# Substitutions in a minibinder against Diaphorina citri gamma-glutamylcyclotransferase

The target was gamma-glutamylcyclotransferase from Diaphorina citri.

Target sequence: MIEDHFYYFAYGSNISSSTLRKYCPTAEKVRLAKLNDYRLDFQFWATIVPHKNKHVWGVLWLIHNRDIPQLDYYEDVENGLYRVIQVDVEPHASTAIPITCRCYEMISVPTPEHCLTQQQNVNTHLEPGRKPATWYMKNIIDSSIENEIPEYYITELKSVPTVECEFRE

Starting binder sequence: DEDRVYLIAKFRKLQMRYKQYAKAHPGLSPQEQFDKFRKIALAEAEDDEDYKDVQDDLYIIKALAFGEPA

The two are predicted to dock like this:
């Protein structure tokens, strides 16, 4: 029943159905979608940041409400890694109006003794040095290619600096 | 370099402790095993910098066990 479902916009690792369905077995892919006036950014993990005239590609999912607790656990909402927001996404190759979706936005990355800069730096200018792991970015790039995200965006993803983390094989 | 080697060794020790904790508590679900271990590891942090480092490592350990966030 669509009444007990919600739309979810995934822009990072959850573009992969095998990843998302670990916590959201009811997830069904709807189509590619674009979030306007945001940019993709990285604070070790992927996030989105308001940014006029930028956009984020991702996948629009339809998920049953019973999977919300596991999705929130996966995003670590309880411990403040991500927070739930609502965003309007543009379905790709469609004349349909924007769809309002559940989405996860990283809460400002804490730095010891610099909490005031978080308030002043919650904007479009994040410092490089919070690089994602190479394996993490590879998973996002591979999933994006599999989902036919446009090539220019894939090229931009490949340009993101990463750090070698030998934790995954 | 040497700082990178140290950080990797520190992470691997924390990851090994998590795996040992999980093995010692088979009656807990995988999520309960991780969540309880997280509380133990963070309670051992000596200062705010250590707490942040342990927290960041635990997010990686969680991602390797359950899947990457976002």

All structures and binding outcomes here were computed, and none was measured.

1. K62F/G67M/E68L gave a far poorer predicted binder than the start, which remained the current lead. Binder Lys62, in helix 3, and Glu68, in the tail, had formed salt bridges with target Asp76 and Arg168, respectively. Losing those charges may have mattered, but the variant could not be placed reliably.

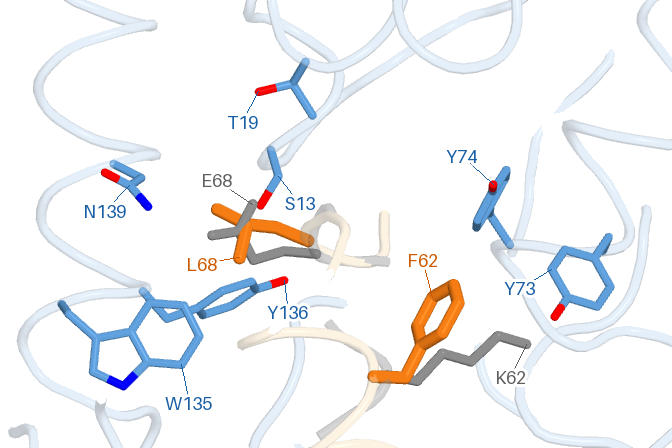
E68L and K62F are shown with old side chains gray, new ones orange and target residues, including Tyr73, Trp135 and Tyr136, blue. Only one of the repeated predictions is pictured each time, with dashes for its possible hydrogen bonds; the text goes by what most predictions agree on, which may be fewer bonds.

2. D35E/R38E/A70P was predicted to destabilize the complex greatly, leaving no dependable pose. In helix 2, binder Asp35 and Arg38 had touched target Tyr73 and Asn79. The backbone of binder Ala70 had hydrogen-bonded to target Gly12, Ser13 and Glu75, a network that proline, lacking an amide hydrogen, might disrupt.

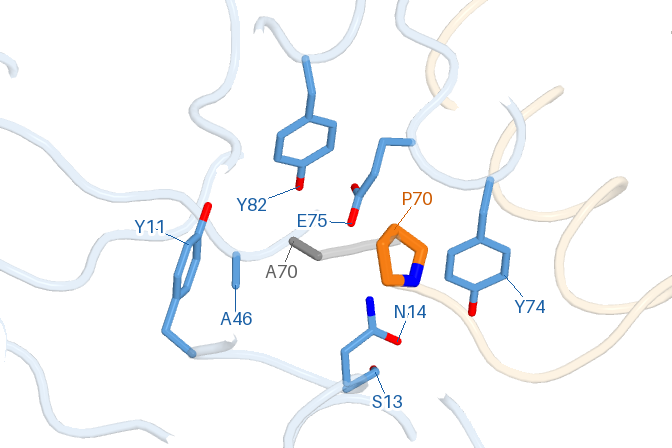
A70P is shown with target Tyr11, Ser13, Glu75 and Tyr82.

3. F66L made a better predicted binder and became the current lead. At the end of helix 3, phenylalanine had contacted target Tyr23, whereas leucine lay against Tyr73 and Tyr74. The binder shifted, bringing its Leu7 and Phe11 against target His114. The smaller hydrophobic side chain perhaps fitted the tyrosine pair better.

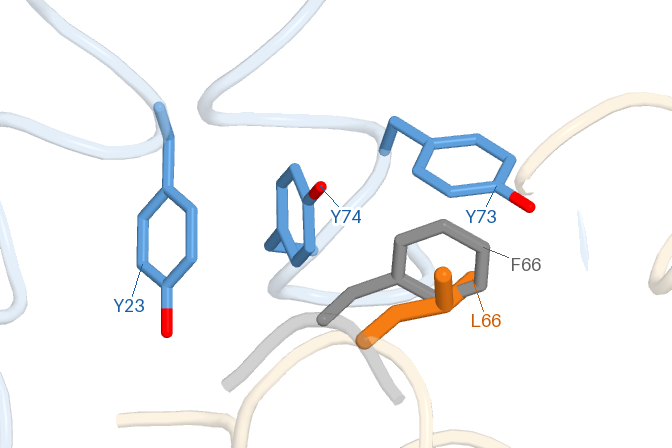
F66L is shown with target Tyr23, Tyr73 and Tyr74.

4. E68P left predicted binding about the same and was not kept. Glutamate had rested against target Ser13 and Tyr136. Proline touched Trp135 and Tyr136 and hydrogen-bonded through its backbone to Ser13, so the negative charge appeared dispensable.

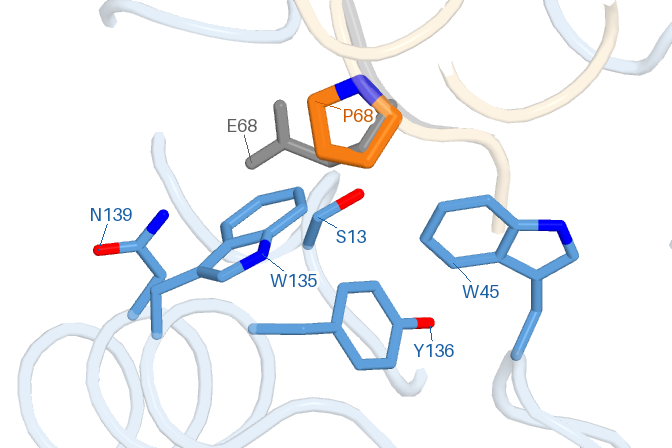
E68P is shown with target Ser13, Trp135 and Tyr136.

5. E68I/A70I was a poorer predicted binder than the current lead. Binder Ala70 had nestled among target Tyr11, Ala46 and Tyr82. In a shifted pose, Ile70 lost those contacts and its backbone hydrogen bonds and met target Trp135, while binder Ile68 moved to target Tyr23 and Tyr74. Isoleucine was probably too bulky for alanine's pocket.

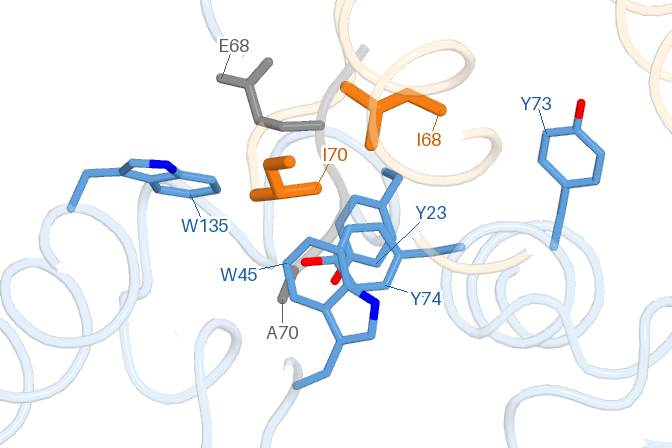
A70I and E68I are shown with target Tyr23, Tyr74 and Trp135, the old binder overlaid on the new pose.

6. Y18A made no appreciable difference to predicted binding and was dropped. Neither side chain at this helix 1 position contacted the target consistently. Binder Leu7 and Phe11 lost touch with target His114, suggesting that those contacts were not essential.

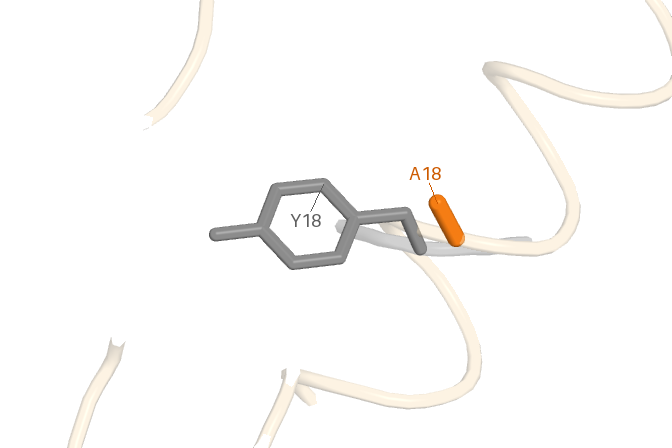
Y18A is shown with no target residue close enough to draw.

7. With R4Q/Q31Y/G67F, the predicted complex was strongly destabilized and its arrangement uncertain. Binder Arg4 had hydrogen-bonded to the backbone of target Glu164, and binder Gln31 to target Gln70 and Tyr74. Gly67 began the binder's tail, where a large ring might hinder the turn, although its effect was not isolated.

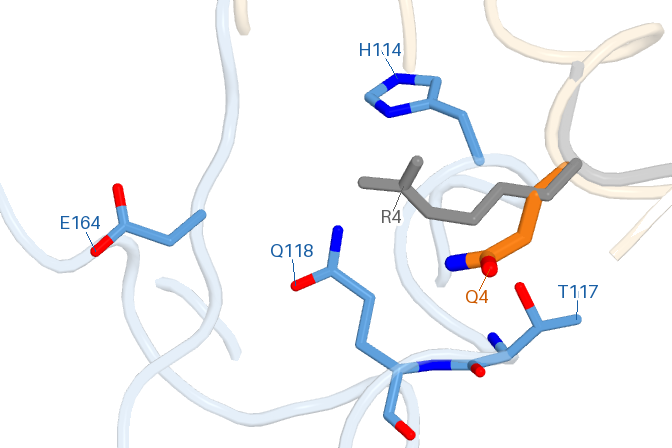
R4Q is shown with target His114 and Glu164, the variant overlaid on the earlier pose.

8. R4Q/A70M was predicted to destabilize the complex. Binder Gln4 kept the hydrogen bond to target Glu164, but the pose changed and Met70 left alanine's pocket for target Trp135. As with isoleucine, size at the last position seemed the likelier problem.

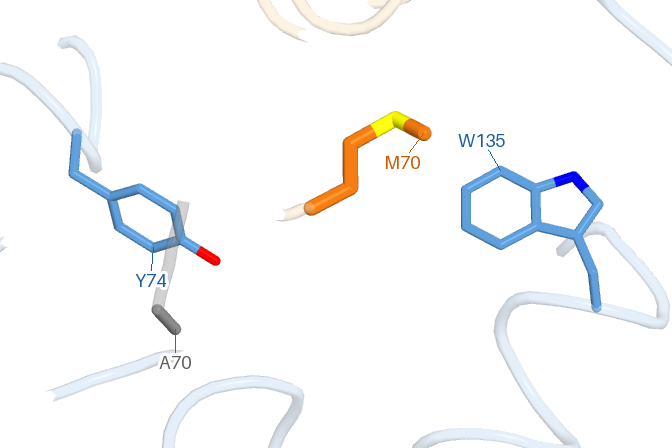
A70M is shown with target Tyr74 and Trp135, the old binder overlaid on the new pose.

9. Q15F/Q31T yielded a poorer predicted binder. Position 15, in helix 1, only grazed the target either way. In helix 2, Thr31 still touched target Tyr73 but lacked glutamine's hydrogen bonds to Gln70 and Tyr74, possibly because it was too short.

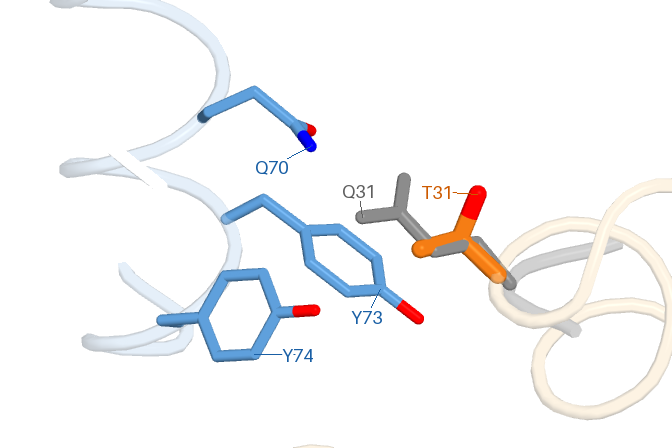
Q31T is shown with target Gln70, Tyr73 and Tyr74.

10. Predicted binding was essentially unchanged by L7M, which was set aside. Leucine in helix 1 had leaned on target Glu113 and His114, while methionine found no lasting contact. Again, that patch seemed to contribute little.

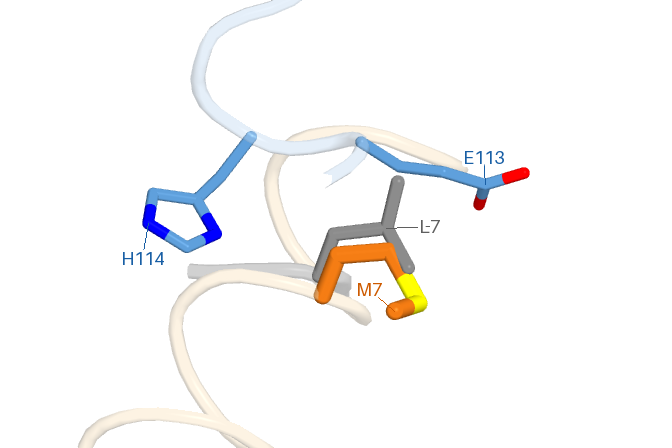
L7M is shown with target Glu113 and His114.

11. D50E/E68P/A70G roughly matched the current lead in predicted binding and did not replace it. Binder position 50 had no consistent contact. Gly70 gave up alanine's packing but kept backbone hydrogen bonds to target Ser13 and Glu75. New bonds from binder Pro68 to target Ser13 and Tyr74 may have compensated.

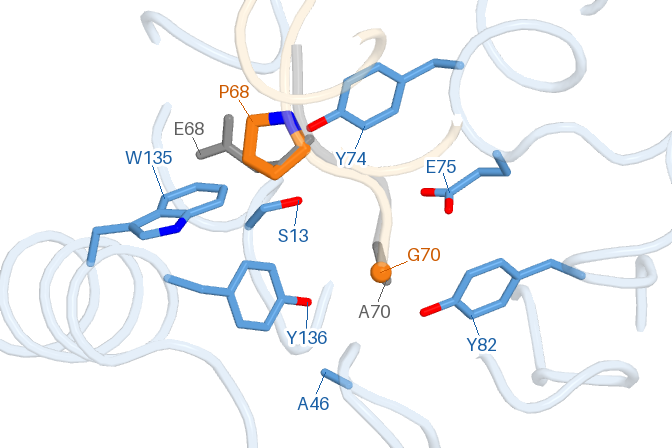
A70G and E68P are shown with target Ser13, Tyr74, Glu75 and Tyr82.

12. I8A/L66I/E68K came out as a poorer predicted binder. Binder position 8 exchanged target Phe167 for Glu166, and position 68 exchanged target Tyr136 for Trp135. Ile66 merely brushed target Tyr73, where leucine had packed against both Tyr73 and Tyr74. Branching near the backbone may have spoiled that fit.

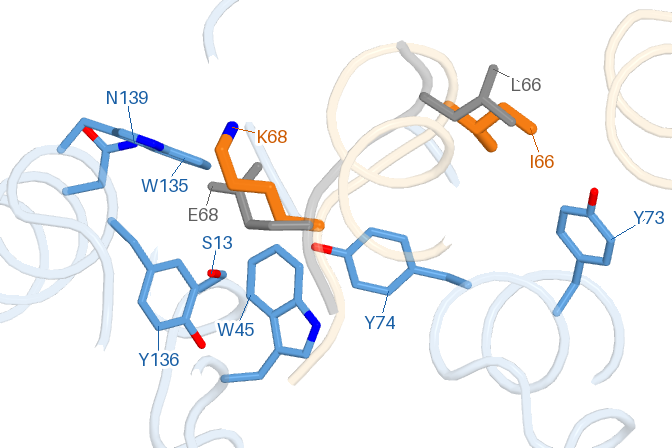
E68K and L66I are shown with target Tyr73, Tyr74 and Trp135.

13. K19E/Q31E/E68P was predicted to stabilize the complex, and all three joined F66L in the current lead. Binder position 19 lost its salt bridge to target Glu169, but Glu31 hydrogen-bonded to target Tyr73 and Tyr74, and Pro68 added contacts with target Thr19, Tyr23 and Trp135. Binder Arg38 gained a salt bridge to target Asp76. Since E68P alone had been neutral, the gain apparently needed at least one of its companions.

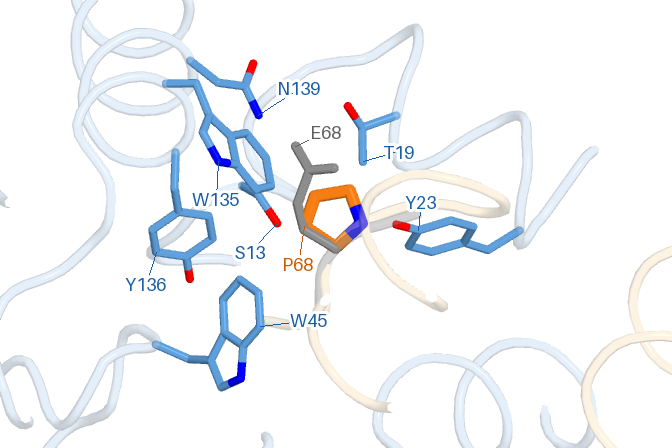
E68P is shown with target Thr19, Tyr23, Trp135 and Tyr136.

14. R4L/Y59F was a poorer predicted binder than the new current lead. Binder Leu4 kept contact with target Thr117 and added Gln118. In helix 3, Phe59 stayed against target Asp76 and Leu81 but traded Pro110 for Asn79. The cost may have been indirect, as binder Arg38 lost its salt bridge and Glu31 its bond to target Tyr74.

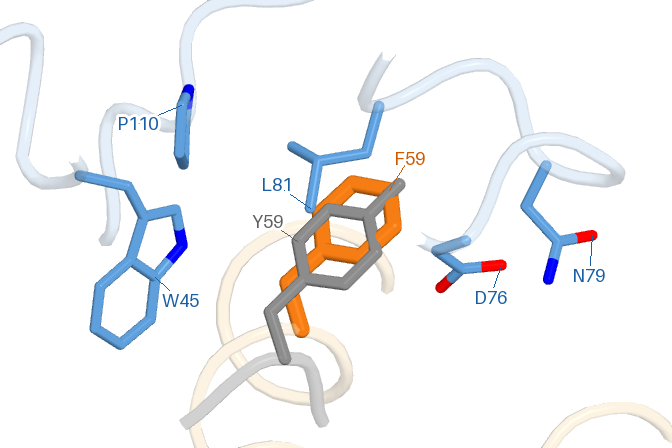
Y59F is shown with target Asp76, Asn79, Leu81 and Pro110.

15. D1G/A63G produced a far better predicted binder, and both substitutions entered the current lead. Position 1 made no stable contact before or after. In helix 3, Ala63 had pressed against target Trp45, which glycine hardly reached, and the backbone of binder Tyr59 now hydrogen-bonded to that tryptophan. Removing the methyl group plausibly let the helix settle, though A63G was not tested alone.

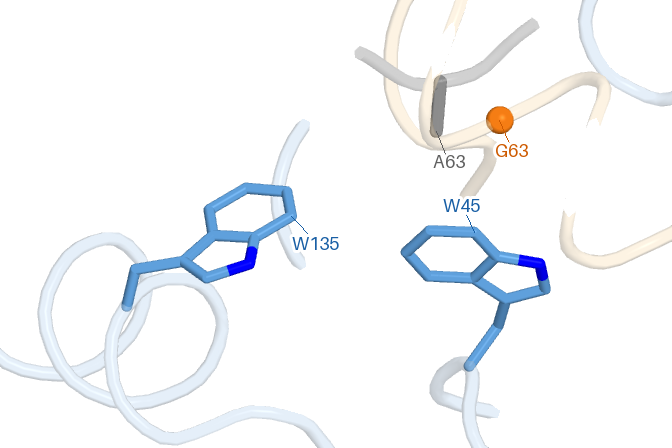
A63G is shown with target Trp45 and Trp135.

16. D57R was predicted to be about neutral and was not adopted. Aspartate in helix 3 had formed a salt bridge with target Arg168, whereas arginine had no regular partner. That ion pair apparently added little.

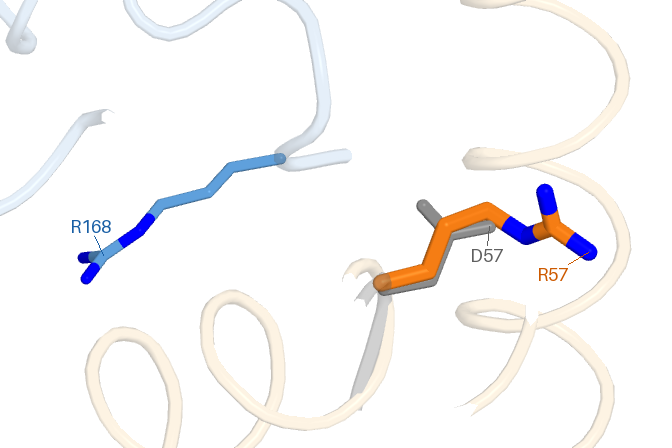
D57R is shown with target Arg168.

17. R4N/R38H/G63Y was a much poorer predicted binder, with no trustworthy placement. Binder Arg4 had touched target Pro128 and Glu169, and binder Arg38 had paired with target Asp76. Losing either arginine could have hurt, and tyrosine at position 63 probably crowded target Trp45.

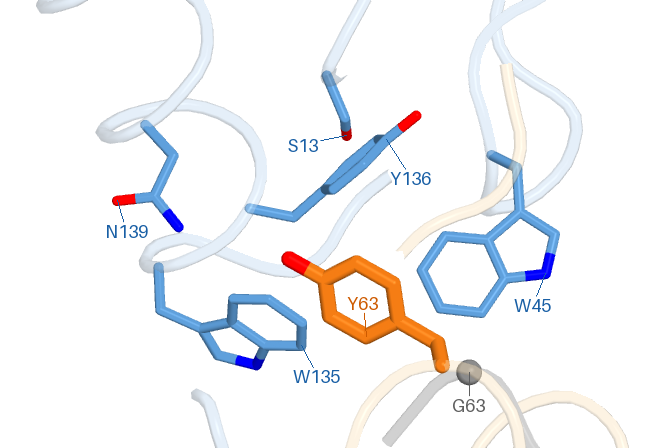
G63Y is shown with target Trp45, Trp135 and Tyr136.

18. For D35M/L64V, the prediction was a greatly destabilized complex. Binder Met35 still touched target Tyr73 but lost aspartate's hydrogen bond to it. In helix 3, Leu64 had packed against target Trp135 and Glu166, while the shorter valine only skimmed Trp45 and Trp135. Either loss could have contributed, as could the broken salt bridge from binder Arg38.

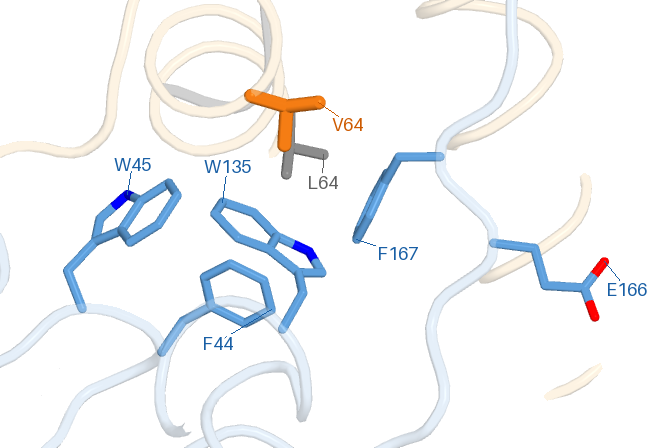
L64V is shown with target Trp45, Trp135 and Glu166.

19. Q15K had little effect on predicted binding, and the current lead stood. Neither glutamine nor lysine at this helix 1 position held a contact with the target.

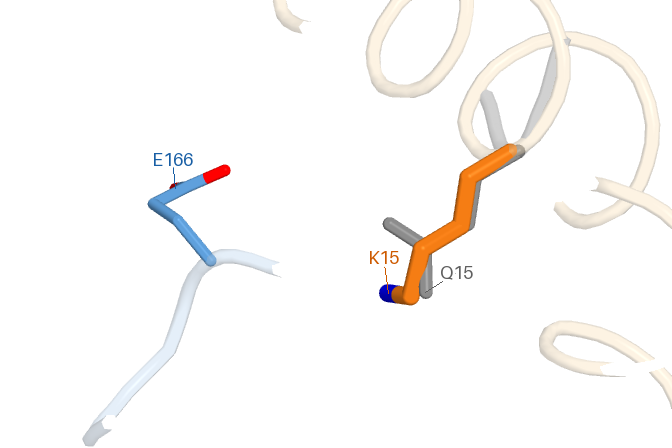
Q15K is shown with target Glu166.

The best design overall was variant 15, carrying D1G/K19E/Q31E/A63G/F66L/E68P. It was a far better predicted binder than the start, with a confidently modelled interface.

Final sequence: GEDRVYLIAKFRKLQMRYEQYAKAHPGLSPEEQFDKFRKIALAEAEDDEDYKDVQDDLYIIKGLALGPPA

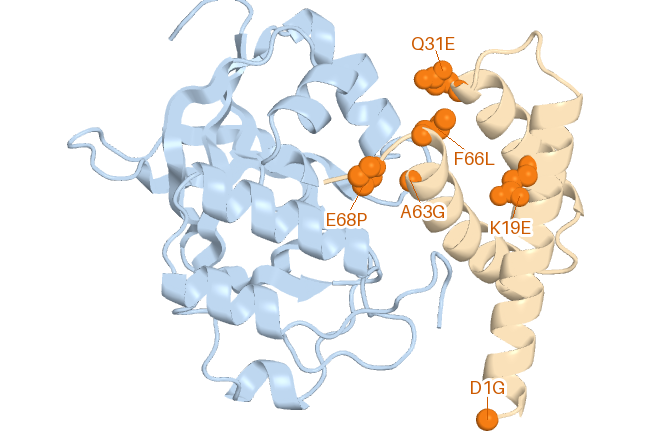
The final complex is shown with the target pale blue, the binder pale orange and side chains that differ from the start as orange spheres.

The predictions favored a compact binder tail. Pro68 and Pro69 lay against target Trp45 and nearby tyrosines, while Ala70 packed against target Tyr11 and Tyr82 and offered its backbone to Gly12, Ser13, Asn14 and Glu75. In helix 3, they favored glycine at 63 beside target Trp45, and leucines at 64 and 66 against target Trp135 and Tyr74. Binder Tyr59 and Ile60 covered target Leu81 and Phe44, and binder Ile8, Phe11 and Arg12 met target Phe167.

Around target Tyr73, Tyr74 and Asp76, the favored side chains were polar: binder Glu31 and Asp35 for hydrogen bonds, and Arg38 and Lys62 for salt bridges. Binder positions 7, 15, 18 and 57 tolerated the single substitutions tried. The predictions argued against bulk at 63, 67 or 70, β-branching at 31, 64 or 66, and removing those polar partners, although each of these cautions came from variants with several substitutions.